Engineer: The target is a putative bacterial PIN-family toxin from a toxin-antitoxin system: MKIVLDSNIIIAAFSTRGMCSAVFELSVEKYEVLISTQILGEVTKNLEKKFKMPDRNIRQIVDYLKEFCILSEYTRIPESVSRDKDDDGIISLAYHNAAKFIVTGDKDLLMIKKYKAVQIVTPREFWETAKKDKSL

The starting minibinder has 63 residues: MNIDRRIRFLFLQMMFFYQILKYRMEKLREDGGDSEEELREIIEFFREIVEIFKEYYRLIRNR

Predicted complex (target, then binder):
Amino acid sequence: MKIVLDSNIIIAAFSTRGMCSAVFELSVEKYEVLISTQILGEVTKNLEKKFKMPDRNIRQIVDYLKEFCILSEYTRIPESVSRDKDDDGIISLAYHNAAKFIVTGDKDLLMIKKYKAVQIVTPREFWETAKKDKSL
Amino acid sequence: MNIDRRIRFLFLQMMFFYQILKYRMEKLREDGGDSEEELREIIEFFREIVEIFKEYYRLIRNR
């Protein structure tokens, strides 16, 4: 099963010991976690600007993501489905790579609920689904 | 479980928590060193760092 984790979910996975960390570790162990250059760029920018993280530490996190996630390309979807253009890129990544879930805390993405076969869920919703459905 | 992947993840978490701690220490210094809320947050990050280290150490010893 293929999934996309929002850049903020990835950052929360490393910066907290909670649901995002649990979801991230489960996902890289059991599923195919898709990333893009856009997601990596957003992670890098946030780590640098918000956390003032040294470049060496940022590179270590990015190297981890590149090793245990699948860097994927995509074609942008023709619809504008979100108010934020960067959110359309995440949906495009998920759709063109046949991901089943986008895991996010972004209310604008969550309001969409679904794009084609791609479901948009919170970390808690994903966690509960993954615990109940071993075929995911 | 991929133990090597989990060890690397925990190490990166420890380094991230350390960066957050440095940021919170700087905010505490800017606020005069006596903010009870910031002190509690710093104590929380120390506690979390210790728990990450304990798990990291267990995995290294049992590898």

What is the site like?

Analyst: Binder helix 1 lies across a hydrophobic patch around target Phe14, Ile61 and Tyr64, bordered by acidic Glu25, Glu29 and Glu67. Helix 2 meets the target loop carrying Thr16 and Arg17. All structures and outcomes here are computed, not measured.

Engineer: Binder Asn2, in a loop, grazes target Glu29, and Met15 in helix 1 rests on target Asn57. Does Asn2→Leu + Met15→Gln hurt or help?

Analyst: It hurts predicted binding. Leu2 settles against target Glu29, but Gln15 only brushes target Asn57 and Gln60. Lost methionine packing may be responsible, though neither replacement is isolated.

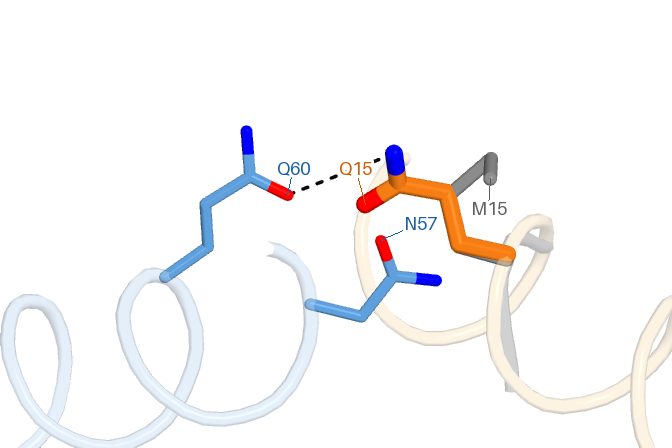
Met15→Gln near target Asn57 and Gln60, with the old side chain gray, the new one orange and target residues blue. Only one of the repeated predictions is pictured each time, with dashes for its possible hydrogen bonds; the discussion ignores those that don't recur across predictions.

Engineer: In helix 1, Arg6 forms a salt bridge with target Glu25, and Leu12 touches target Phe14, Gln60, Ile61 and Tyr64. Which way does affinity move with Arg6→Gln + Leu12→Phe?

Analyst: Downward, as modelled. Gln6 loses the bridge, while Phe12 reaches the same partners as leucine. The candidate may surrender a charge pair for unhelpful bulk.

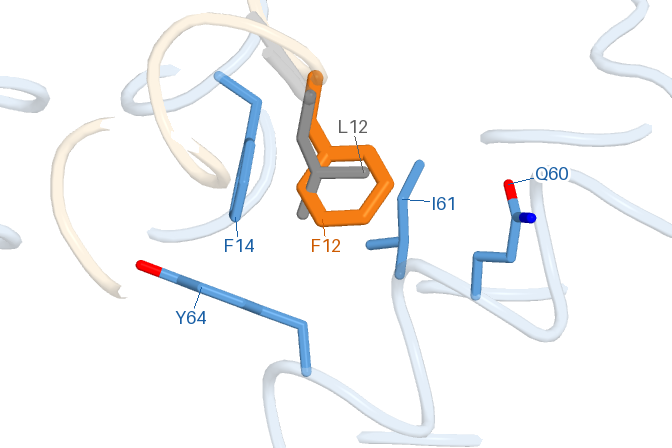
Leu12→Phe beside target Phe14, Gln60, Ile61 and Tyr64.

Engineer: Phe16, midway along helix 1, contacts target Ile11, Phe14, Ser15, Leu47, Phe51, Met53 and Ile61. How does Phe16→His look?

Analyst: Poor; predicted binding deteriorates. Histidine hydrogen-bonds to target Ser15 but otherwise keeps only Phe14 and Met53. A polar ring probably suits this greasy pocket badly.

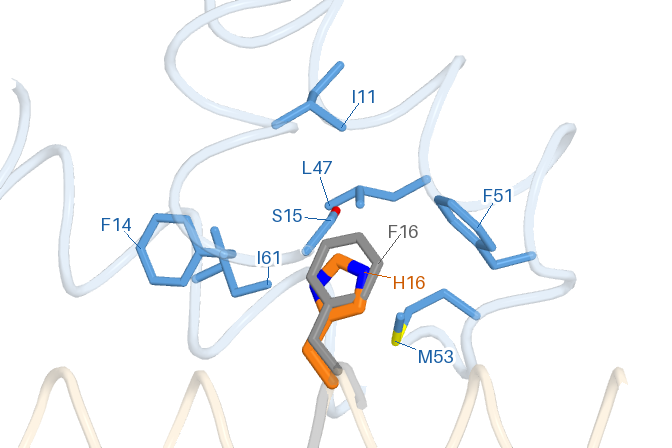
Phe16→His among target Phe14, Ser15, Phe51 and Met53.

Engineer: Beside binder Leu12 on the hydrophobic patch, Gln13 hydrogen-bonds to target Ser21 and the backbone of Ala13 and Thr16. Does Leu12→Ile + Gln13→Arg hurt?

Analyst: Yes, it hurts computed binding. Ile12 retains leucine's partners, and Arg13 keeps the backbone bonds but loses the one to target Ser21. That loss or isoleucine's different shape could matter.

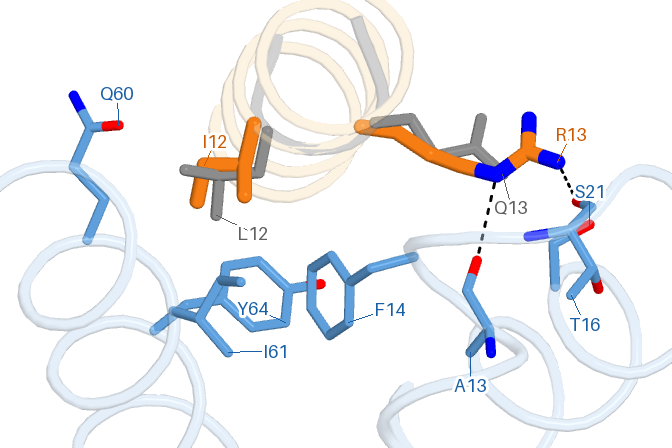
Leu12→Ile + Gln13→Arg with target Ala13, Phe14, Thr16, Ser21 and Tyr64.

Engineer: Arg5 in helix 1 pairs with target Glu25 and Glu29 and lies against Val28, Tyr64 and Phe68. Ile52 in helix 2 touches target Arg17. Say whether Arg5→Lys + Ile52→Phe hurts or helps.

Analyst: It hurts predicted binding greatly. Lys5 touches target Phe68 and makes a backbone hydrogen bond with Tyr64, but the salt bridges vanish. Phe52 still meets target Arg17. Positive charge alone may not replace arginine's reach, though the added ring could also contribute.

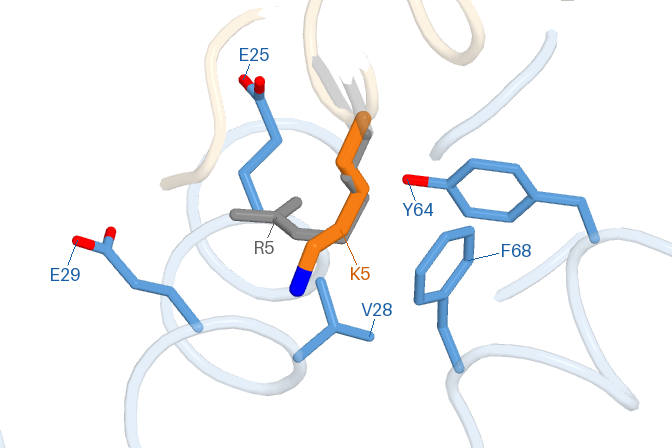
Arg5→Lys with target Glu25, Glu29, Tyr64 and Phe68.

Engineer: Binder Phe16 fills the greasy pocket, while Glu38 in helix 2 has no lasting target contact. Where does affinity go with Phe16→Val + Glu38→Leu?

Analyst: Upward, in the prediction, so this becomes the template for further replacements. Val16 touches target Phe14, Ser15 and Met53, and Leu38 stays off the interface. Binder Gln13 gains a hydrogen bond to target Arg17, and binder Met15 reaches target Ile61. A smaller nonpolar residue may let the helix settle better, but neither replacement earns sole credit.

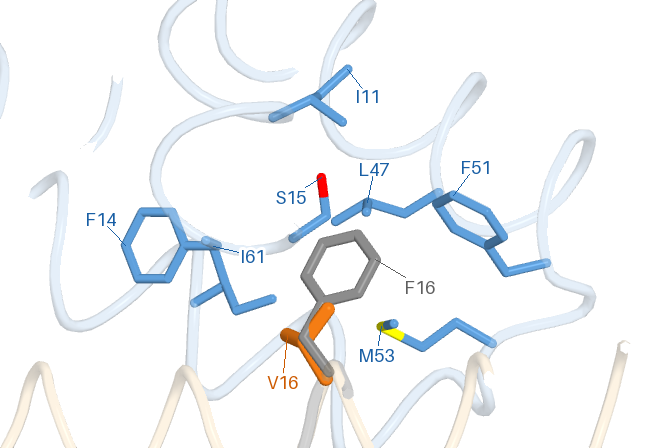
Phe16→Val among target Phe14, Ser15, Phe51 and Met53.

Engineer: Lys54 in helix 2 has no regular partner on the target. How does Lys54→Ala look?

Analyst: Unremarkable, with predicted binding about unchanged. Alanine also stays clear, which probably explains it, although binder Glu51 gains a salt bridge with target Arg17. The template keeps lysine.

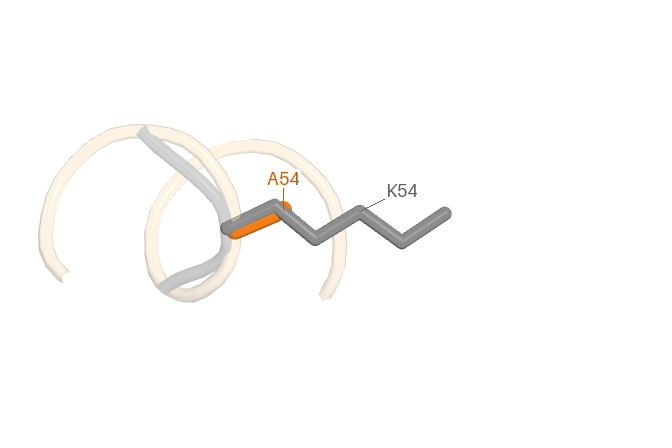
Lys54→Ala, with no target residue near enough to draw.

Engineer: Binder Asn2 skims target Glu29 and Phe68, and Tyr23 in helix 1 lies against target Lys50, Phe51 and Lys52. Does Asn2→Glu + Tyr23→Glu hurt?

Analyst: Yes, modelled binding weakens. Glu2 sits near the like charge of target Glu29, and Glu23 loses target Lys50. Repulsion and lost aromatic packing are both plausible causes.

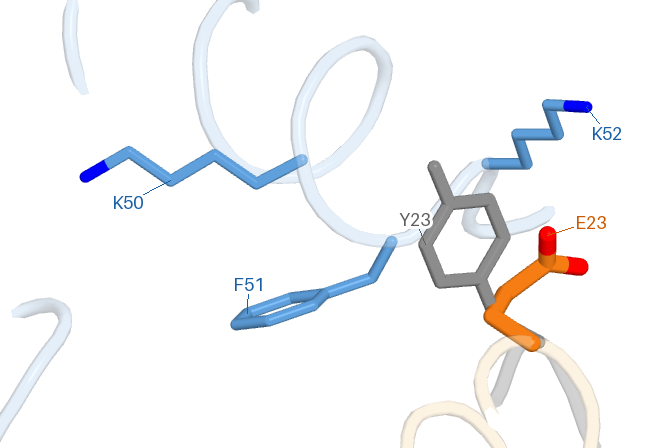
Tyr23→Glu beside target Lys50, Phe51 and Lys52.

Engineer: Phe17 in helix 1 covers target Ser15, Thr16 and Arg17. Does Phe17→Arg hurt or help?

Analyst: It helps predicted binding and joins the template. The new arginine hydrogen-bonds to the backbone of target Ser15, and binder Glu48 gains a hydrogen bond to target Thr16. This polar edge seems to prefer a donor to a hydrophobic ring.

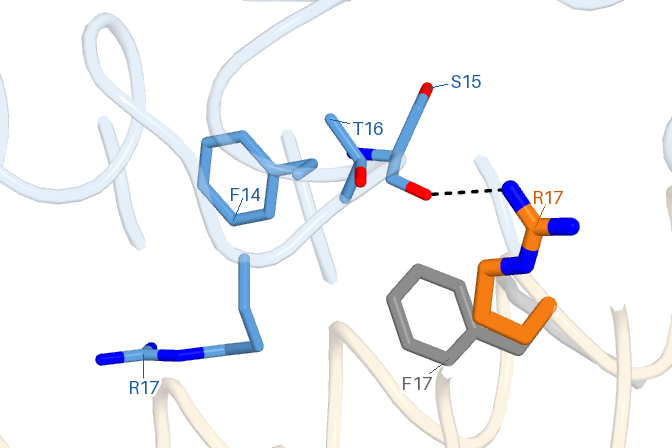
Binder Phe17→Arg with target Phe14, Ser15, Thr16 and Arg17.

Engineer: Glu55 in helix 2 leans on target Arg17, near the like charge of target Glu25. Which way does affinity move with Glu55→Asp?

Analyst: Downward, as computed, even though Asp55 forms a salt bridge with target Arg17. The shorter chain may pack less well, but the contacts offer no clear explanation.

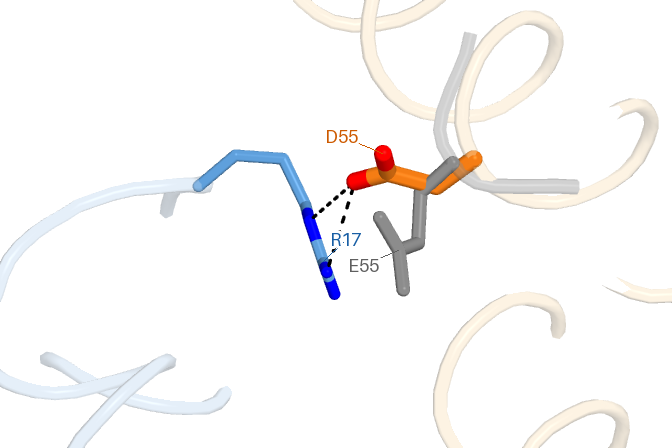
Glu55→Asp beside target Arg17.

Engineer: The template still has Tyr23 against target Lys50, Phe51 and Lys52, and Glu55 against target Arg17. How does Tyr23→Glu + Glu55→Asp look?

Analyst: Very poor; predicted binding falls sharply. The aspartate bridge returns, Glu23 loses target Lys50, and binder Gln13 lets go of target Arg17. The drop exceeds that for Glu55→Asp alone, suggesting the tyrosine ring is worth more than an acid near those lysines.

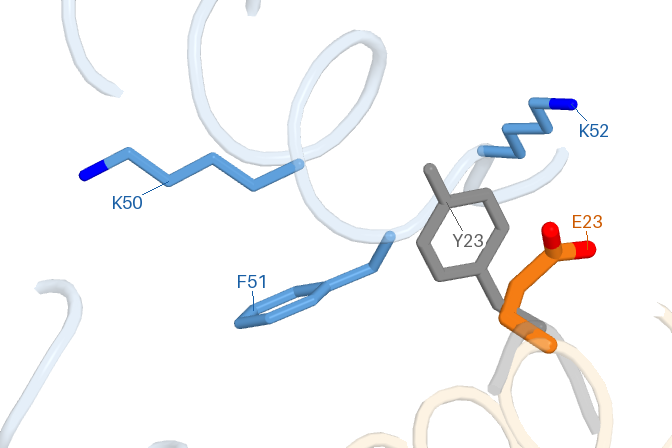
Tyr23→Glu with target Lys50, Phe51 and Lys52.

Engineer: Glu48 in helix 2 hydrogen-bonds to target Thr16 and the backbone of target Arg17. Does Glu48→Thr hurt?

Analyst: Yes, binding is expected to weaken. Threonine scarcely reaches either residue and is probably too short to make those bonds.

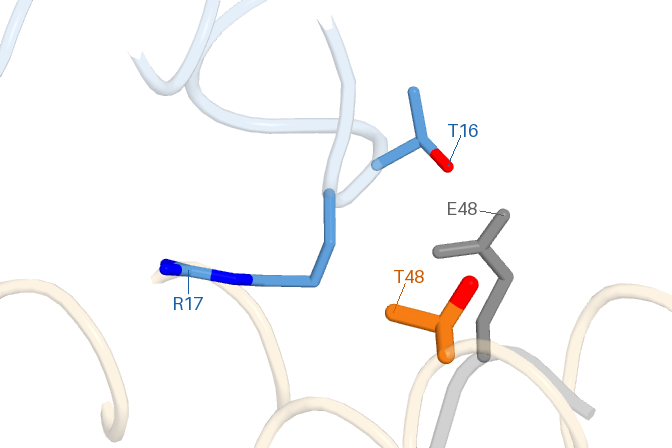
Glu48→Thr near target Thr16 and Arg17.

Engineer: Binder Glu48 holds that loop, while Gln13 hydrogen-bonds to target Arg17, Ser21 and the Ala13 backbone. Say whether Gln13→Met + Glu48→Lys hurts or helps.

Analyst: It hurts severely in the prediction. Met13 lies against target Phe14, Thr16 and Arg17 without hydrogen bonds, and Lys48 only grazes target Thr16. Losing both polar anchors is the likely cost.

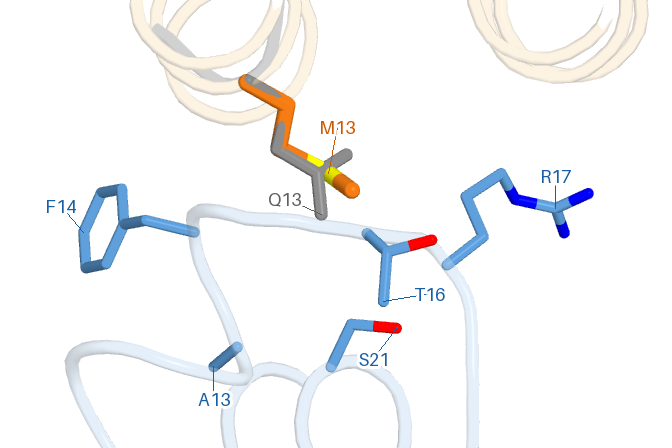
Gln13→Met with target Ala13, Phe14, Thr16, Arg17 and Ser21.

Engineer: Arg8 in helix 1 touches target Tyr64 and pairs with Glu67, while binder Leu12 meets target Phe14, Gln60 and Tyr64. Where does affinity go with Arg8→Ile + Leu12→Phe?

Analyst: Downward, as modelled. Ile8 keeps target Tyr64 but loses the salt bridge. Phe12 adds target Ile61, while binder Gln13 loses its bond to target Ser21. The extra packing apparently fails to compensate. Both Phe12 candidates also remove an arginine, so the ring's own effect is unresolved.

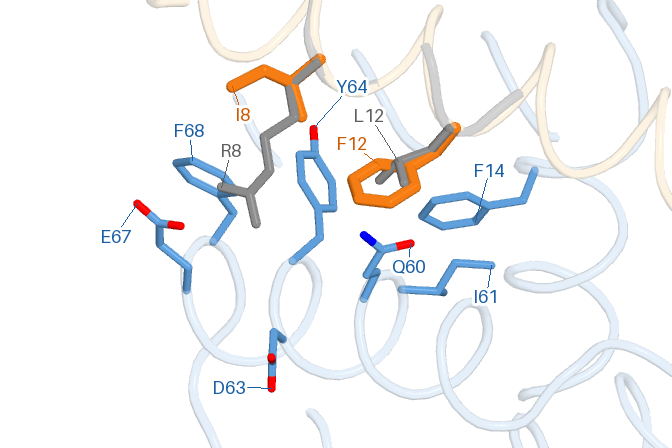
Arg8→Ile + Leu12→Phe with target Phe14, Ile61, Tyr64 and Glu67.

Engineer: With binder Leu12 on the hydrophobic patch and Gln13 bonded to target Ala13, Arg17 and Ser21, how does Leu12→Ala + Gln13→Glu look?

Analyst: Very poor; computed binding deteriorates markedly. Ala12 retains only target Phe14, and Glu13 trades its hydrogen-bond network for a salt bridge with target Arg17. Reduced packing and the missing amide donor probably both count.

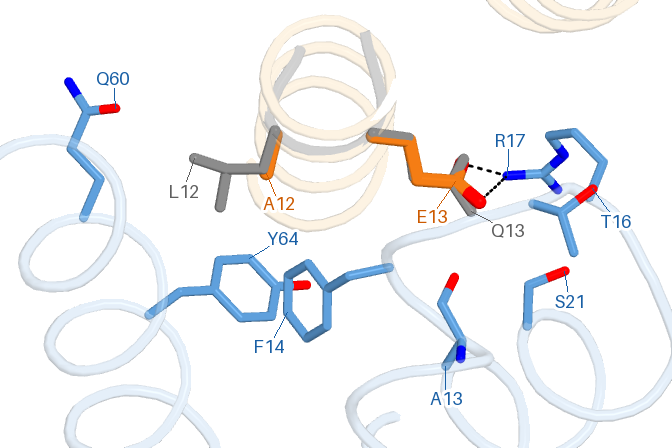
Leu12→Ala + Gln13→Glu with target Ala13, Phe14, Arg17, Ser21 and Tyr64.

Engineer: Asn62, at the end of helix 2, makes no sustained target contact. Does Asn62→Leu hurt?

Analyst: No, predicted binding is essentially unchanged, presumably because leucine also finds no partner. The template keeps asparagine.

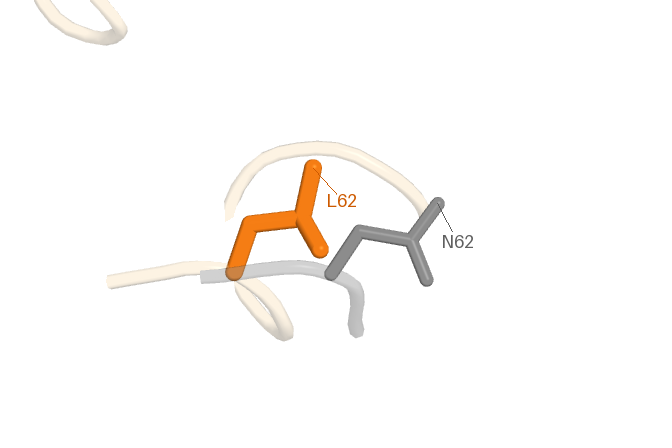
Asn62→Leu, with no target residue close enough to show.

Engineer: Which design is best overall?

Analyst: The one carrying Phe16→Val + Phe17→Arg + Glu38→Leu, which has a confidently modelled interface and is predicted to bind far better than the start: MNIDRRIRFLFLQMMVRYQILKYRMEKLREDGGDSEELLREIIEFFREIVEIFKEYYRLIRNR

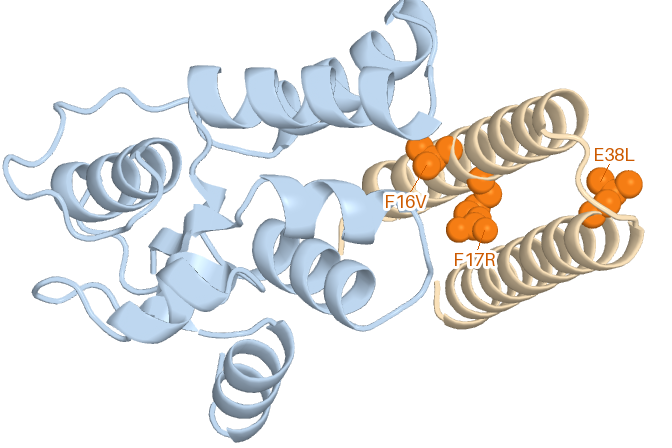
The final complex, with the target pale blue, the binder pale orange and side chains that differ from the start as orange spheres.

Engineer: What does this target want from a binder?

Analyst: The predictions favor a nonpolar center of binder Phe9, Leu12, Met15 and a compact Val16, with Arg5 and Arg8 facing the acidic border and Tyr23 lying over target Lys50 to Lys52. Along the target's Ala13 to Ser21 stretch, they favor hydrogen bonds from binder Gln13, Arg17 and Glu48. Single replacements support binder Arg17, Glu48 and Glu55; the other preferences rest on paired replacements or, for Phe9, contacts alone.

They disfavor histidine at binder position 16, shortening Glu48 or Glu55, and giving up the border salt bridges or Gln13's hydrogen bonds. A new salt bridge to target Arg17 does not by itself signal better predicted binding.